# A nanobody against a GntR-type helix-turn-helix protein

The target is a Bacillota protein with a GntR-type helix-turn-helix domain, a fold familiar from bacterial transcription regulators. The site is mostly loop, bordered by a little helix and strand.

Target sequence: MIFNTQSTMPIYMQVAEWIENEILADRLLPEGKVYSQYQLAEIFNINPATAGKGLTILVEKEILYKKRGLGMFVVGDAKYRILTTRRSDTLTKMAKEIVEEAKRLGVMDEDLIELIKHIQKEG

Starting nanobody: EVQLVESGGGLVQPGGSLTLSCAASGFTFSDSVMAWYRQAPGKKRELVAYIKEDGKAYYMKSVKGRFTISRDNAKNSVYLQMNSLRAEDTAVYYCAAASDDGAPPYWGQGTLVTVSS

Folding the sequences together gives this model.
Amino acid sequence: MIFNTQSTMPIYMQVAEWIENEILADRLLPEGKVYSQYQLAEIFNINPATAGKGLTILVEKEILYKKRGLGMFVVGDAKYRILTTRRSDTLTKMAKEIVEEAKRLGVMDEDLIELIKHIQKEG
Amino acid sequence: EVQLVESGGGLVQPGGSLTLSCAASGFTFSDSVMAWYRQAPGKKRELVAYIKEDGKAYYMKSVKGRFTISRDNAKNSVYLQMNSLRAEDTAVYYCAAASDDGAPPYWGQGTLVTVSS
Repeated sequence: MIFNTQSTMPIYMQVAEWIENEILADRLLPEGKVYSQYQLAEIFNINPATAGKGLTILVEKEILYKKRGLGMFVVGDAKYRILTTRRSDTLTKMAKEIVEEAKRLGVMDEDLIELIKHIQKEG
Repeated sequence: EVQLVESGGGLVQPGGSLTLSCAASGFTFSDSVMAWYRQAPGKKRELVAYIKEDGKAYYMKSVKGRFTISRDNAKNSVYLQMNSLRAEDTAVYYCAAASDDGAPPYWGQGTLVTVSS
């Protein structure tokens, strides 16, 4: 797998996303060991520090955890956490688009809120 | 060569029970996290339960209390006892083993469980 150096996403973020996708695809199992930063660096031909930063982000997001002396491992409910975060991000993106369109059409904030409430009641 | 061989699938009535077995070879079984996954027709594969090397087990919400995962390190085997089966438990069940170096997991061929009214 080759990372996209022409992307606006930093390489360490692409490492993090790749690992999340491996978890979502069941290529990394709950409580299973994850590649080390050195293994990732060799596999993808990237700086070990860059790979390590990707791993660290996932530890901070509680997708991975570290066992001292043994490496990094997948949190048991990591797949659920990844899916929940990505679903929330999608709703945020769609909400931003709705707000921007409402501004273009001159819809007041209160009217937009009432529209959303109306749609929720229609089920 | 790593092999995971499932058995015990079949046709069962709602409320019935089945025991699935998975015989493992070609890796250090006692150090591995073992898991059962299932894939119903038209759906994505989903985790059912996993059991750590120390025997601690975890279950998806819909099967907790009905299913029990266990392991026998002397026989290199993992089991899934399925009780109070429901139609929605119908799926191909797969045994999986976490690798010890971050490589992709090992998968069995699957065993079909059909729960029909």

All structures and outcomes here are computed predictions, untested by experiment. Numbering runs sequentially along each chain, and each trial is compared with its parent, the best design so far.

In the starting model, binder V33, Y50 and K52 gather around target E31, while binder Y37, A98 and P105 cover target L29. Framework Y37, R45 and W107 meet target D26, and the CDR3 backbone hydrogen-bonds to target Y35 and Q39.

## CDR2 and the base of CDR3

Trial 1 makes K52N and A96I, and the variant is predicted to be a far weaker binder than the parent. K52 in CDR2 rests against target E31, and A96 at the base of CDR3 grazes target L29. The variant has no reliable placement on the target, so its new contacts are unknown and either mutation could be responsible.

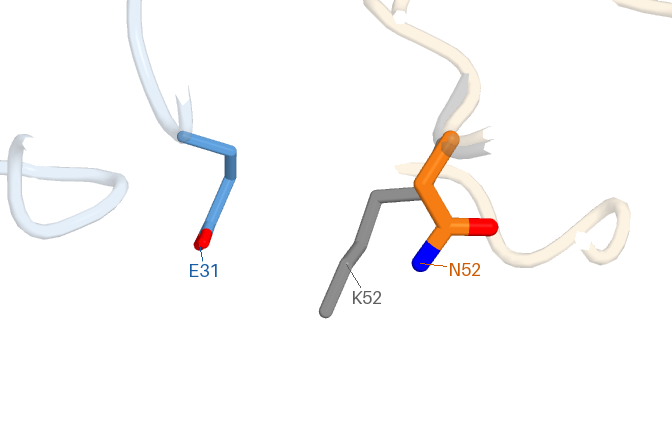
K52N overlaid on the parent's pose near target E31, with the old side chain gray, the new one orange and the target blue. Throughout, dashed lines are the polar contacts of just the one model drawn; the text counts only contacts that most of the models share.

If Y50Q is made, as in trial 2, binding is likely to be much poorer. The CDR2 tyrosine lies against target P30 and E31 and hydrogen-bonds to the latter. Glutamine can also donate a hydrogen bond, yet no convincing complex forms, suggesting that the ring's shape or reach matters.

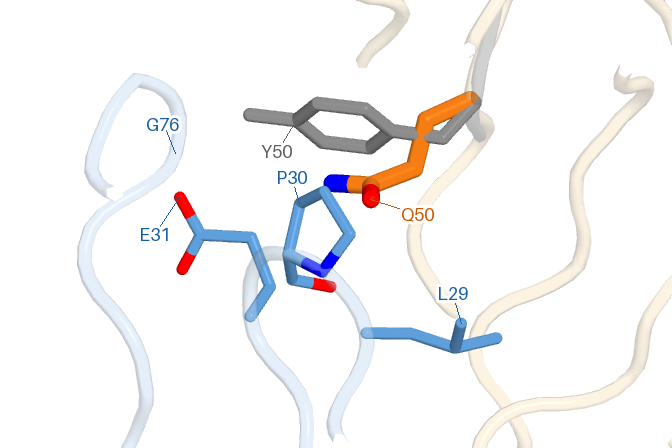
Y50Q on the parent's pose, with target L29, P30, E31 and G76.

Computationally, the trial 3 binder, carrying A96S and S99P, compares very unfavorably with the parent. The original residues only brush target L29 and K33, respectively, but the docking becomes uncertain. Proline may distort CDR3, although its effect cannot be separated from the serine's.

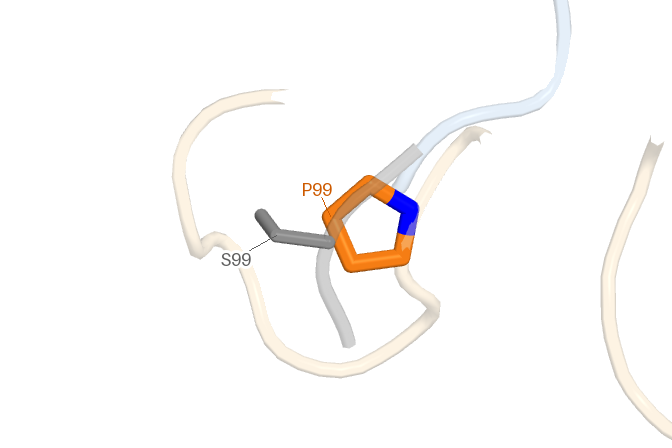
S99P, with no target residue near enough to draw.

Trial 4 introduces K52F, and the modelled grip loosens greatly. Phenylalanine offers packing surface but removes the positive charge beside target E31, and the binder finds no settled position. A flexible cation probably suits that acidic neighbor better than a rigid ring.

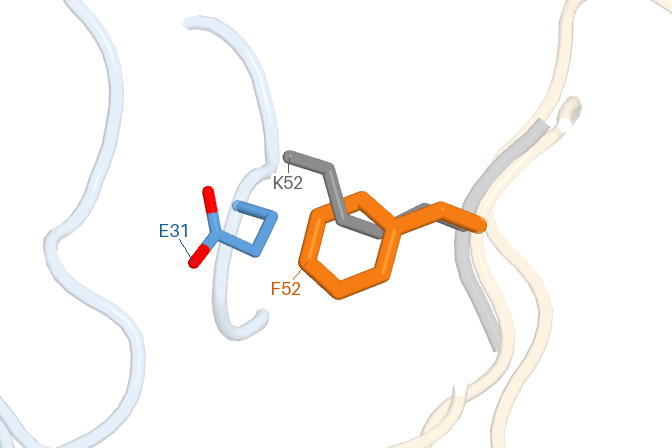
K52F on the parent's pose, beside target E31.

With A96Y in trial 5, predicted association is strongly disfavored relative to the parent. Alanine only just reaches target L29, but the larger tyrosine yields no dependable complex. There may be less room here than the light contact implies.

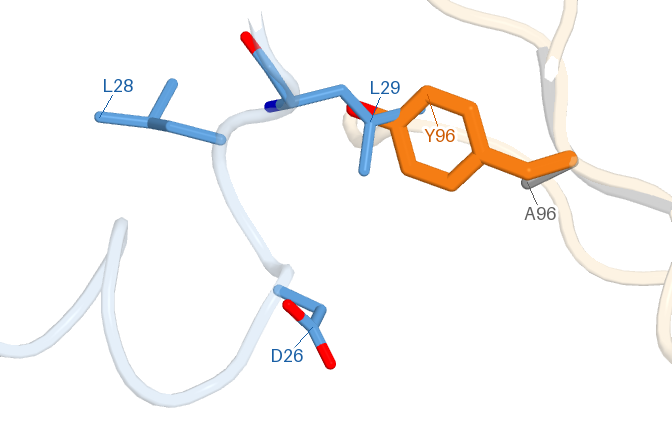
A96Y on the parent's pose, with target D26, L28 and L29.

## CDR3 and the residues around target E31

The K52R and G102I variant of trial 6 is predicted to bind far more weakly than the parent. Arginine preserves the charge next to target E31, while isoleucine replaces a CDR3 glycine whose backbone hydrogen-bonds to target Y35. No clear binding mode survives, perhaps because the loop needs glycine's freedom, though arginine's bulk could also contribute.

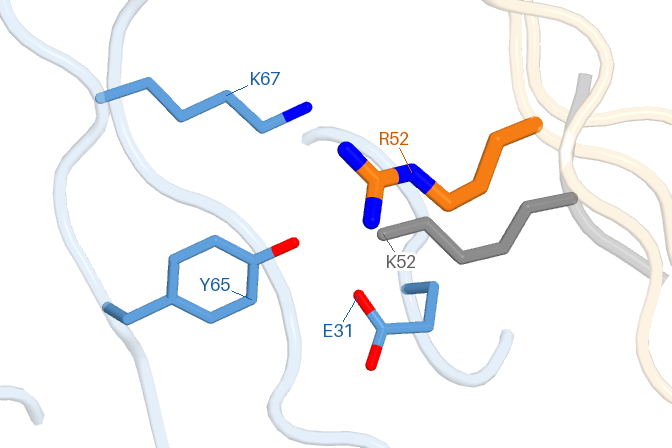
K52R, with target E31, Y65 and K67.

If E53Q and G102T are made, as in trial 7, binding is expected to be far poorer. E53 in CDR2 lightly touches target K67, so glutamine removes a possible attraction, and threonine puts a branched side chain where the backbone meets target Y35. The placement is again unreliable, but neither trial isolates the glycine.

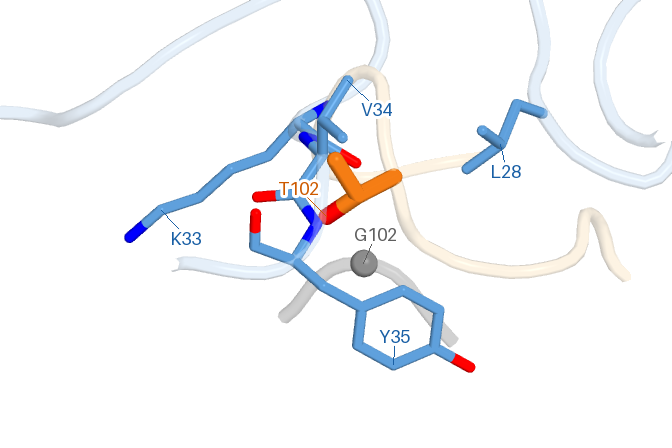
G102T on the parent's pose, with target L28, K33, V34 and Y35.

Trial 8 combines A96Y with S99Q, and computed binding compares very poorly with the parent's. Glancing contacts with target L29 and K33 give way to an ill-defined complex. A96Y does this alone, so we learn little about the glutamine.

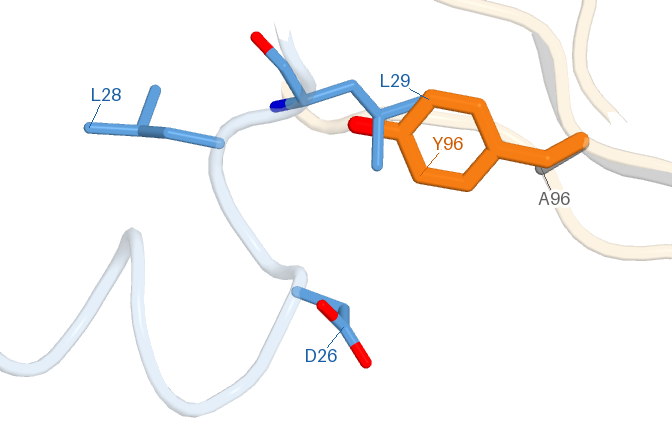
A96Y in the double mutant, on the parent's pose with target D26, L28 and L29.

Trial 9 alters the binder by V33M and P105R, greatly loosening its predicted hold. V33 in CDR1 sits against target E31, and P105 in CDR3 against target R27 and L29. Both compact residues become long, flexible ones that may not fit, and no trustworthy arrangement emerges.

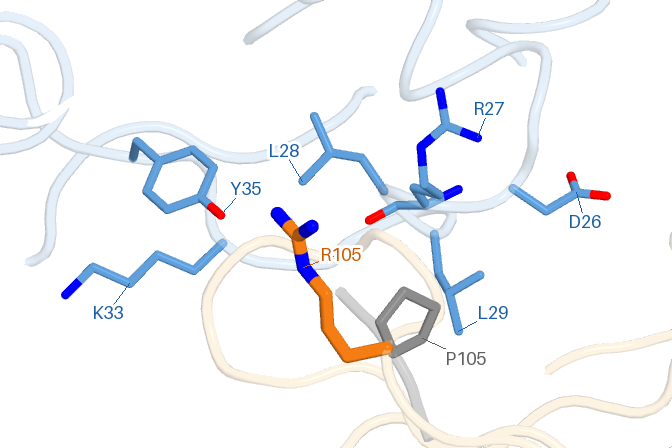
P105R in the double mutant, on the parent's pose with target D26, R27, L28, L29, K33 and Y35.

For P105R alone, in trial 10, modelled association is also heavily disfavored. This mutation is enough to unsettle the complex, leaving V33M's effect unknown. Losing the proline ring plausibly costs both loop rigidity and the fit against target L29, and the new charge may repel target R27.

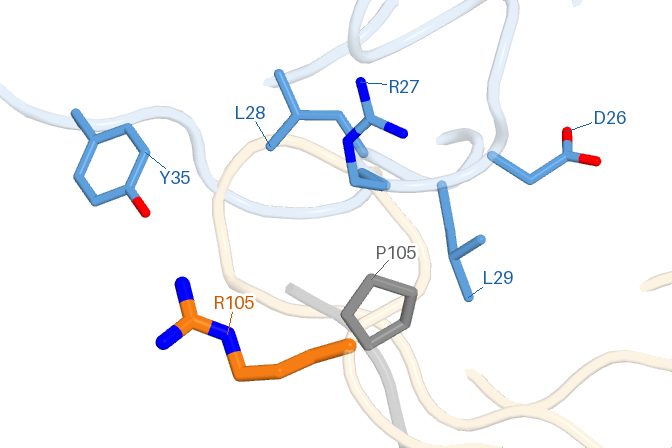
P105R on the parent's pose, with target D26, R27, L28, L29 and Y35.

The Y50I variant of trial 11 is a much weaker binder in the prediction. Isoleucine is hydrophobic but lacks both the flat face that covers target P30 and the hydroxyl available to target E31. With no stable placement found, hydrophobicity alone seems insufficient.

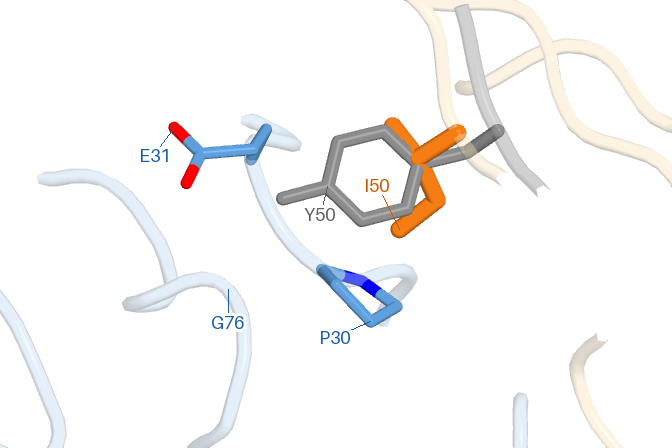
Y50I, with target P30, E31 and G76.

If V33I and P105V are made, as in trial 12, binding is likely to be far worse. These are modest changes in size against target E31 and against target R27 and L29, yet the docking is lost. At least one position appears sensitive to exact shape or backbone geometry.

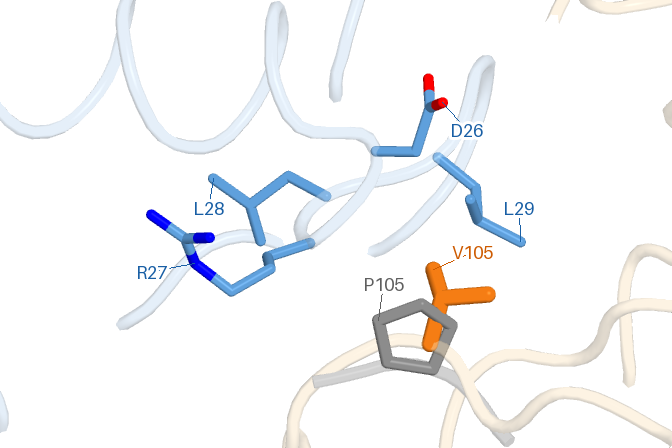
P105V on the parent's pose, with target D26, R27, L28 and L29.

Computationally, the trial 13 binder, carrying D100L and P104E, binds better than the parent, and both mutations are carried forward. Binder L100 only skims target K33, as the aspartate does. P104's faint contacts with target R27 and Y35 give way to a glutamate near the like-charged target E22, and binder A98 loses its packing against target L29. These contacts do not explain the gain, and neither mutation can be credited alone.

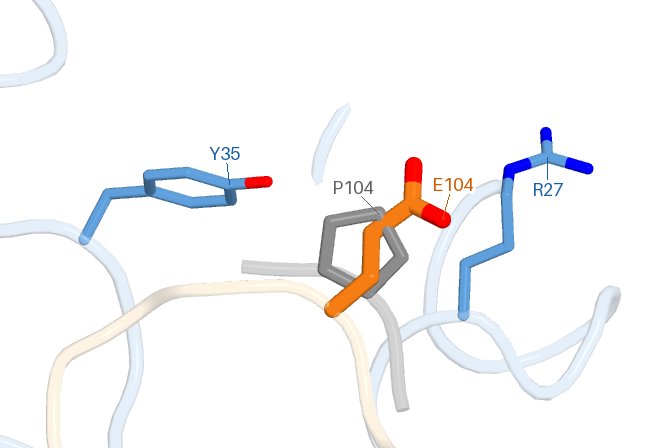
P104E, with target R27 and Y35.

## Along the target loop from P30 to K33

Trial 14 puts Y50T into this new parent, and the predicted grip slackens sharply. Threonine keeps a hydroxyl but is probably too short to reproduce tyrosine's contacts with target P30 and E31. The model cannot place the variant with confidence.

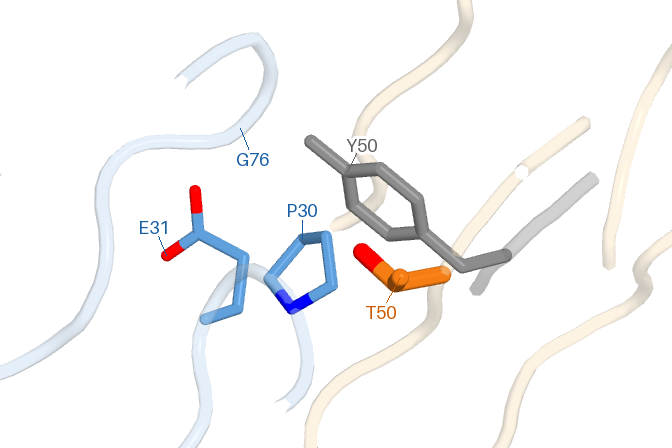
Y50T, with target P30, E31 and G76.

With Y50L and S99D in trial 15, computed association is strongly disfavored. Leucine removes the ring from target P30 and E31, while aspartate replaces a serine that, in this parent, shares a backbone-to-backbone hydrogen bond with target K33. The new contacts are unresolved. Earlier results make Y50L the likelier cause, without clearing S99D.

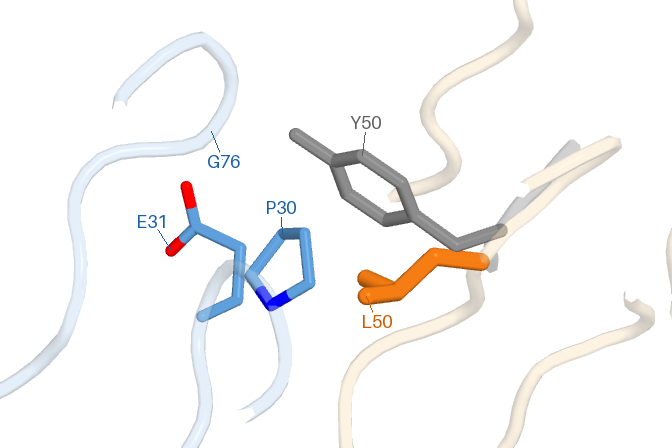
Y50L, with target P30, E31 and G76.

The S99G and L100I variant of trial 16 is predicted to be a stronger binder and becomes the parent. Glycine keeps the backbone bond to target K33, which isoleucine, like leucine, merely grazes. Further along CDR3, A103 now settles against target V34 and Y35, while binder D101 loses its backbone bond to target Q39. The pair may help by letting the loop reseat.

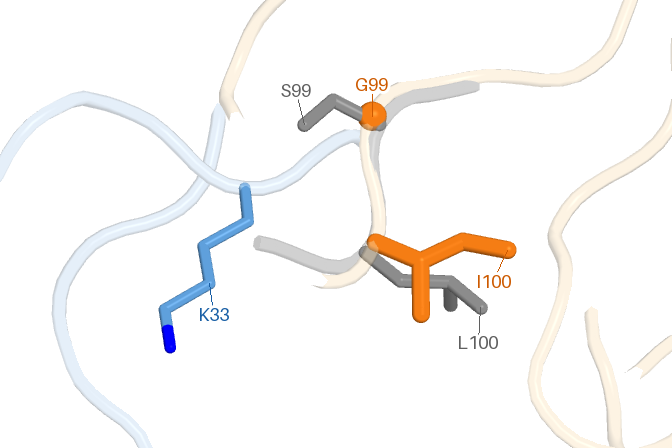
S99G and L100I, with target K33.

If V33K and E53D are made, as in trial 17, binding is expected to be much poorer. Lysine might seem a good partner for target E31, but it replaces valine's compact packing there. Binder E53 by now forms a salt bridge with target K67, which the shorter aspartate may struggle to reach. Either change could account for the lack of a credible complex.

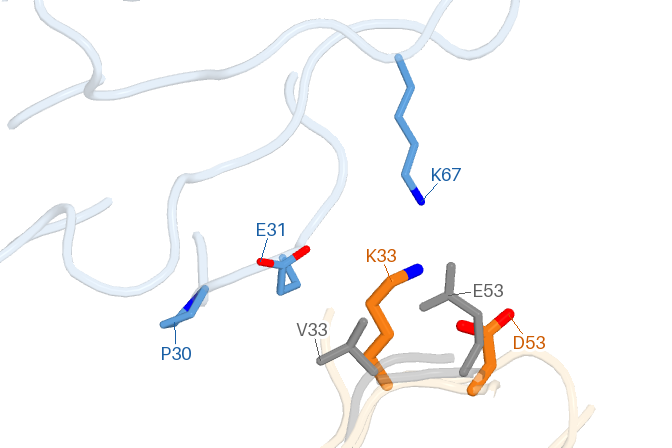
V33K and E53D, with target P30, E31 and K67.

In trial 18, the binder carrying G99T is computed to bind better than the parent, and the mutation is kept. Threonine only brushes target K33, and the backbone bond to that residue now comes from binder I100. Binder Y37 gains packing against target D26 and binder A98 regains target L29, although Y50 loses its hydrogen bond to target E31. Since glycine and threonine both appear in improvements, the benefit probably lies in how the loop sits, more than in a direct side-chain contact.

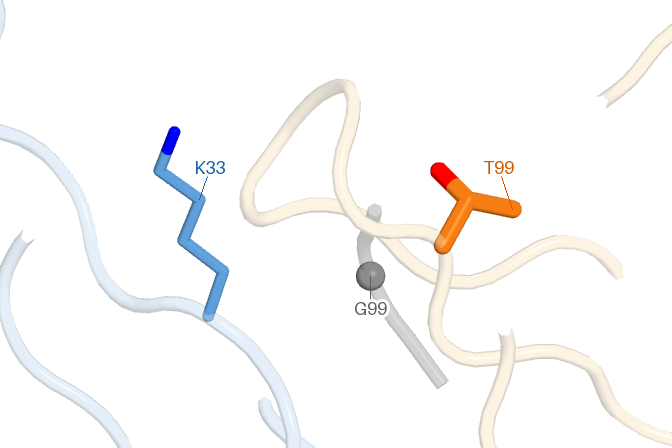
G99T, with target K33.

Trial 19 makes D101E, and the predicted grip stays about as it is, so the parent is retained. Neither acid holds a steady contact with the target, which fits an extra methylene making little difference.

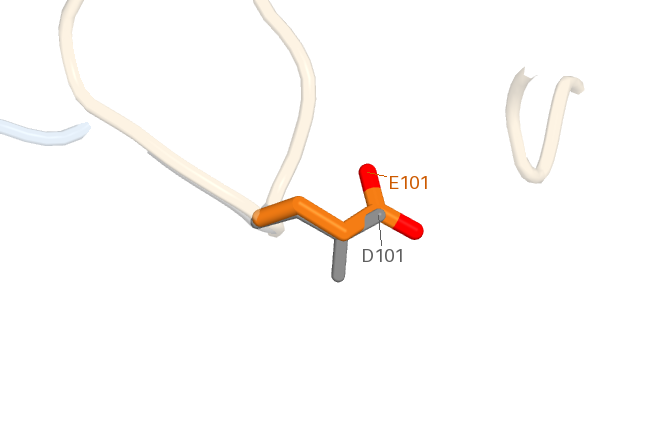
D101E, with no target residue near enough to draw.

## The whole interface

The best design is the one from trial 18: EVQLVESGGGLVQPGGSLTLSCAASGFTFSDSVMAWYRQAPGKKRELVAYIKEDGKAYYMKSVKGRFTISRDNAKNSVYLQMNSLRAEDTAVYYCAAATIDGAEPYWGQGTLVTVSS

It carries S99T, D100I and P104E relative to the start, all in CDR3. It is predicted to bind far better than the starting nanobody, though the modelled interface is only moderately confident.

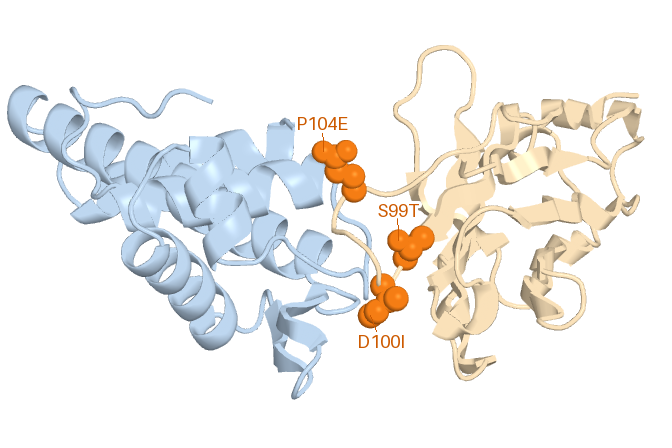
The final complex, with the target pale blue, the binder pale orange and side chains that differ from the start as orange spheres.

Around target P30 and E31, the predictions favor a binder with compact V33, aromatic Y50 and cationic K52, which ends up salt-bridged to E31. Every replacement tried for Y50 fares badly, yet the best design lacks its hydrogen bond, so ring packing is probably the main contribution. Alongside, the binder's acidic E53 pairs with target K67.

Over target L29, they favor a hydrophobic cover of binder Y37, A98, P105 and W107, with a small residue at 96. In the favored CDR3, T99 precedes a hydrophobic I100 that lies against target F73 and bonds through its backbone to target K33. The small binder A103 meets target V34 and Y35, and binder E104 hydrogen-bonds to that tyrosine.

The predictions argue against losing the ring at binder position 50, or placing phenylalanine at 52, tyrosine at 96 or arginine at 105. V33, E53 and G102 also look worth keeping, though they change only in double mutants. The room for predicted gains lies at CDR3 positions 99, 100 and 104, with the side chains around target L29 and E31 left in place.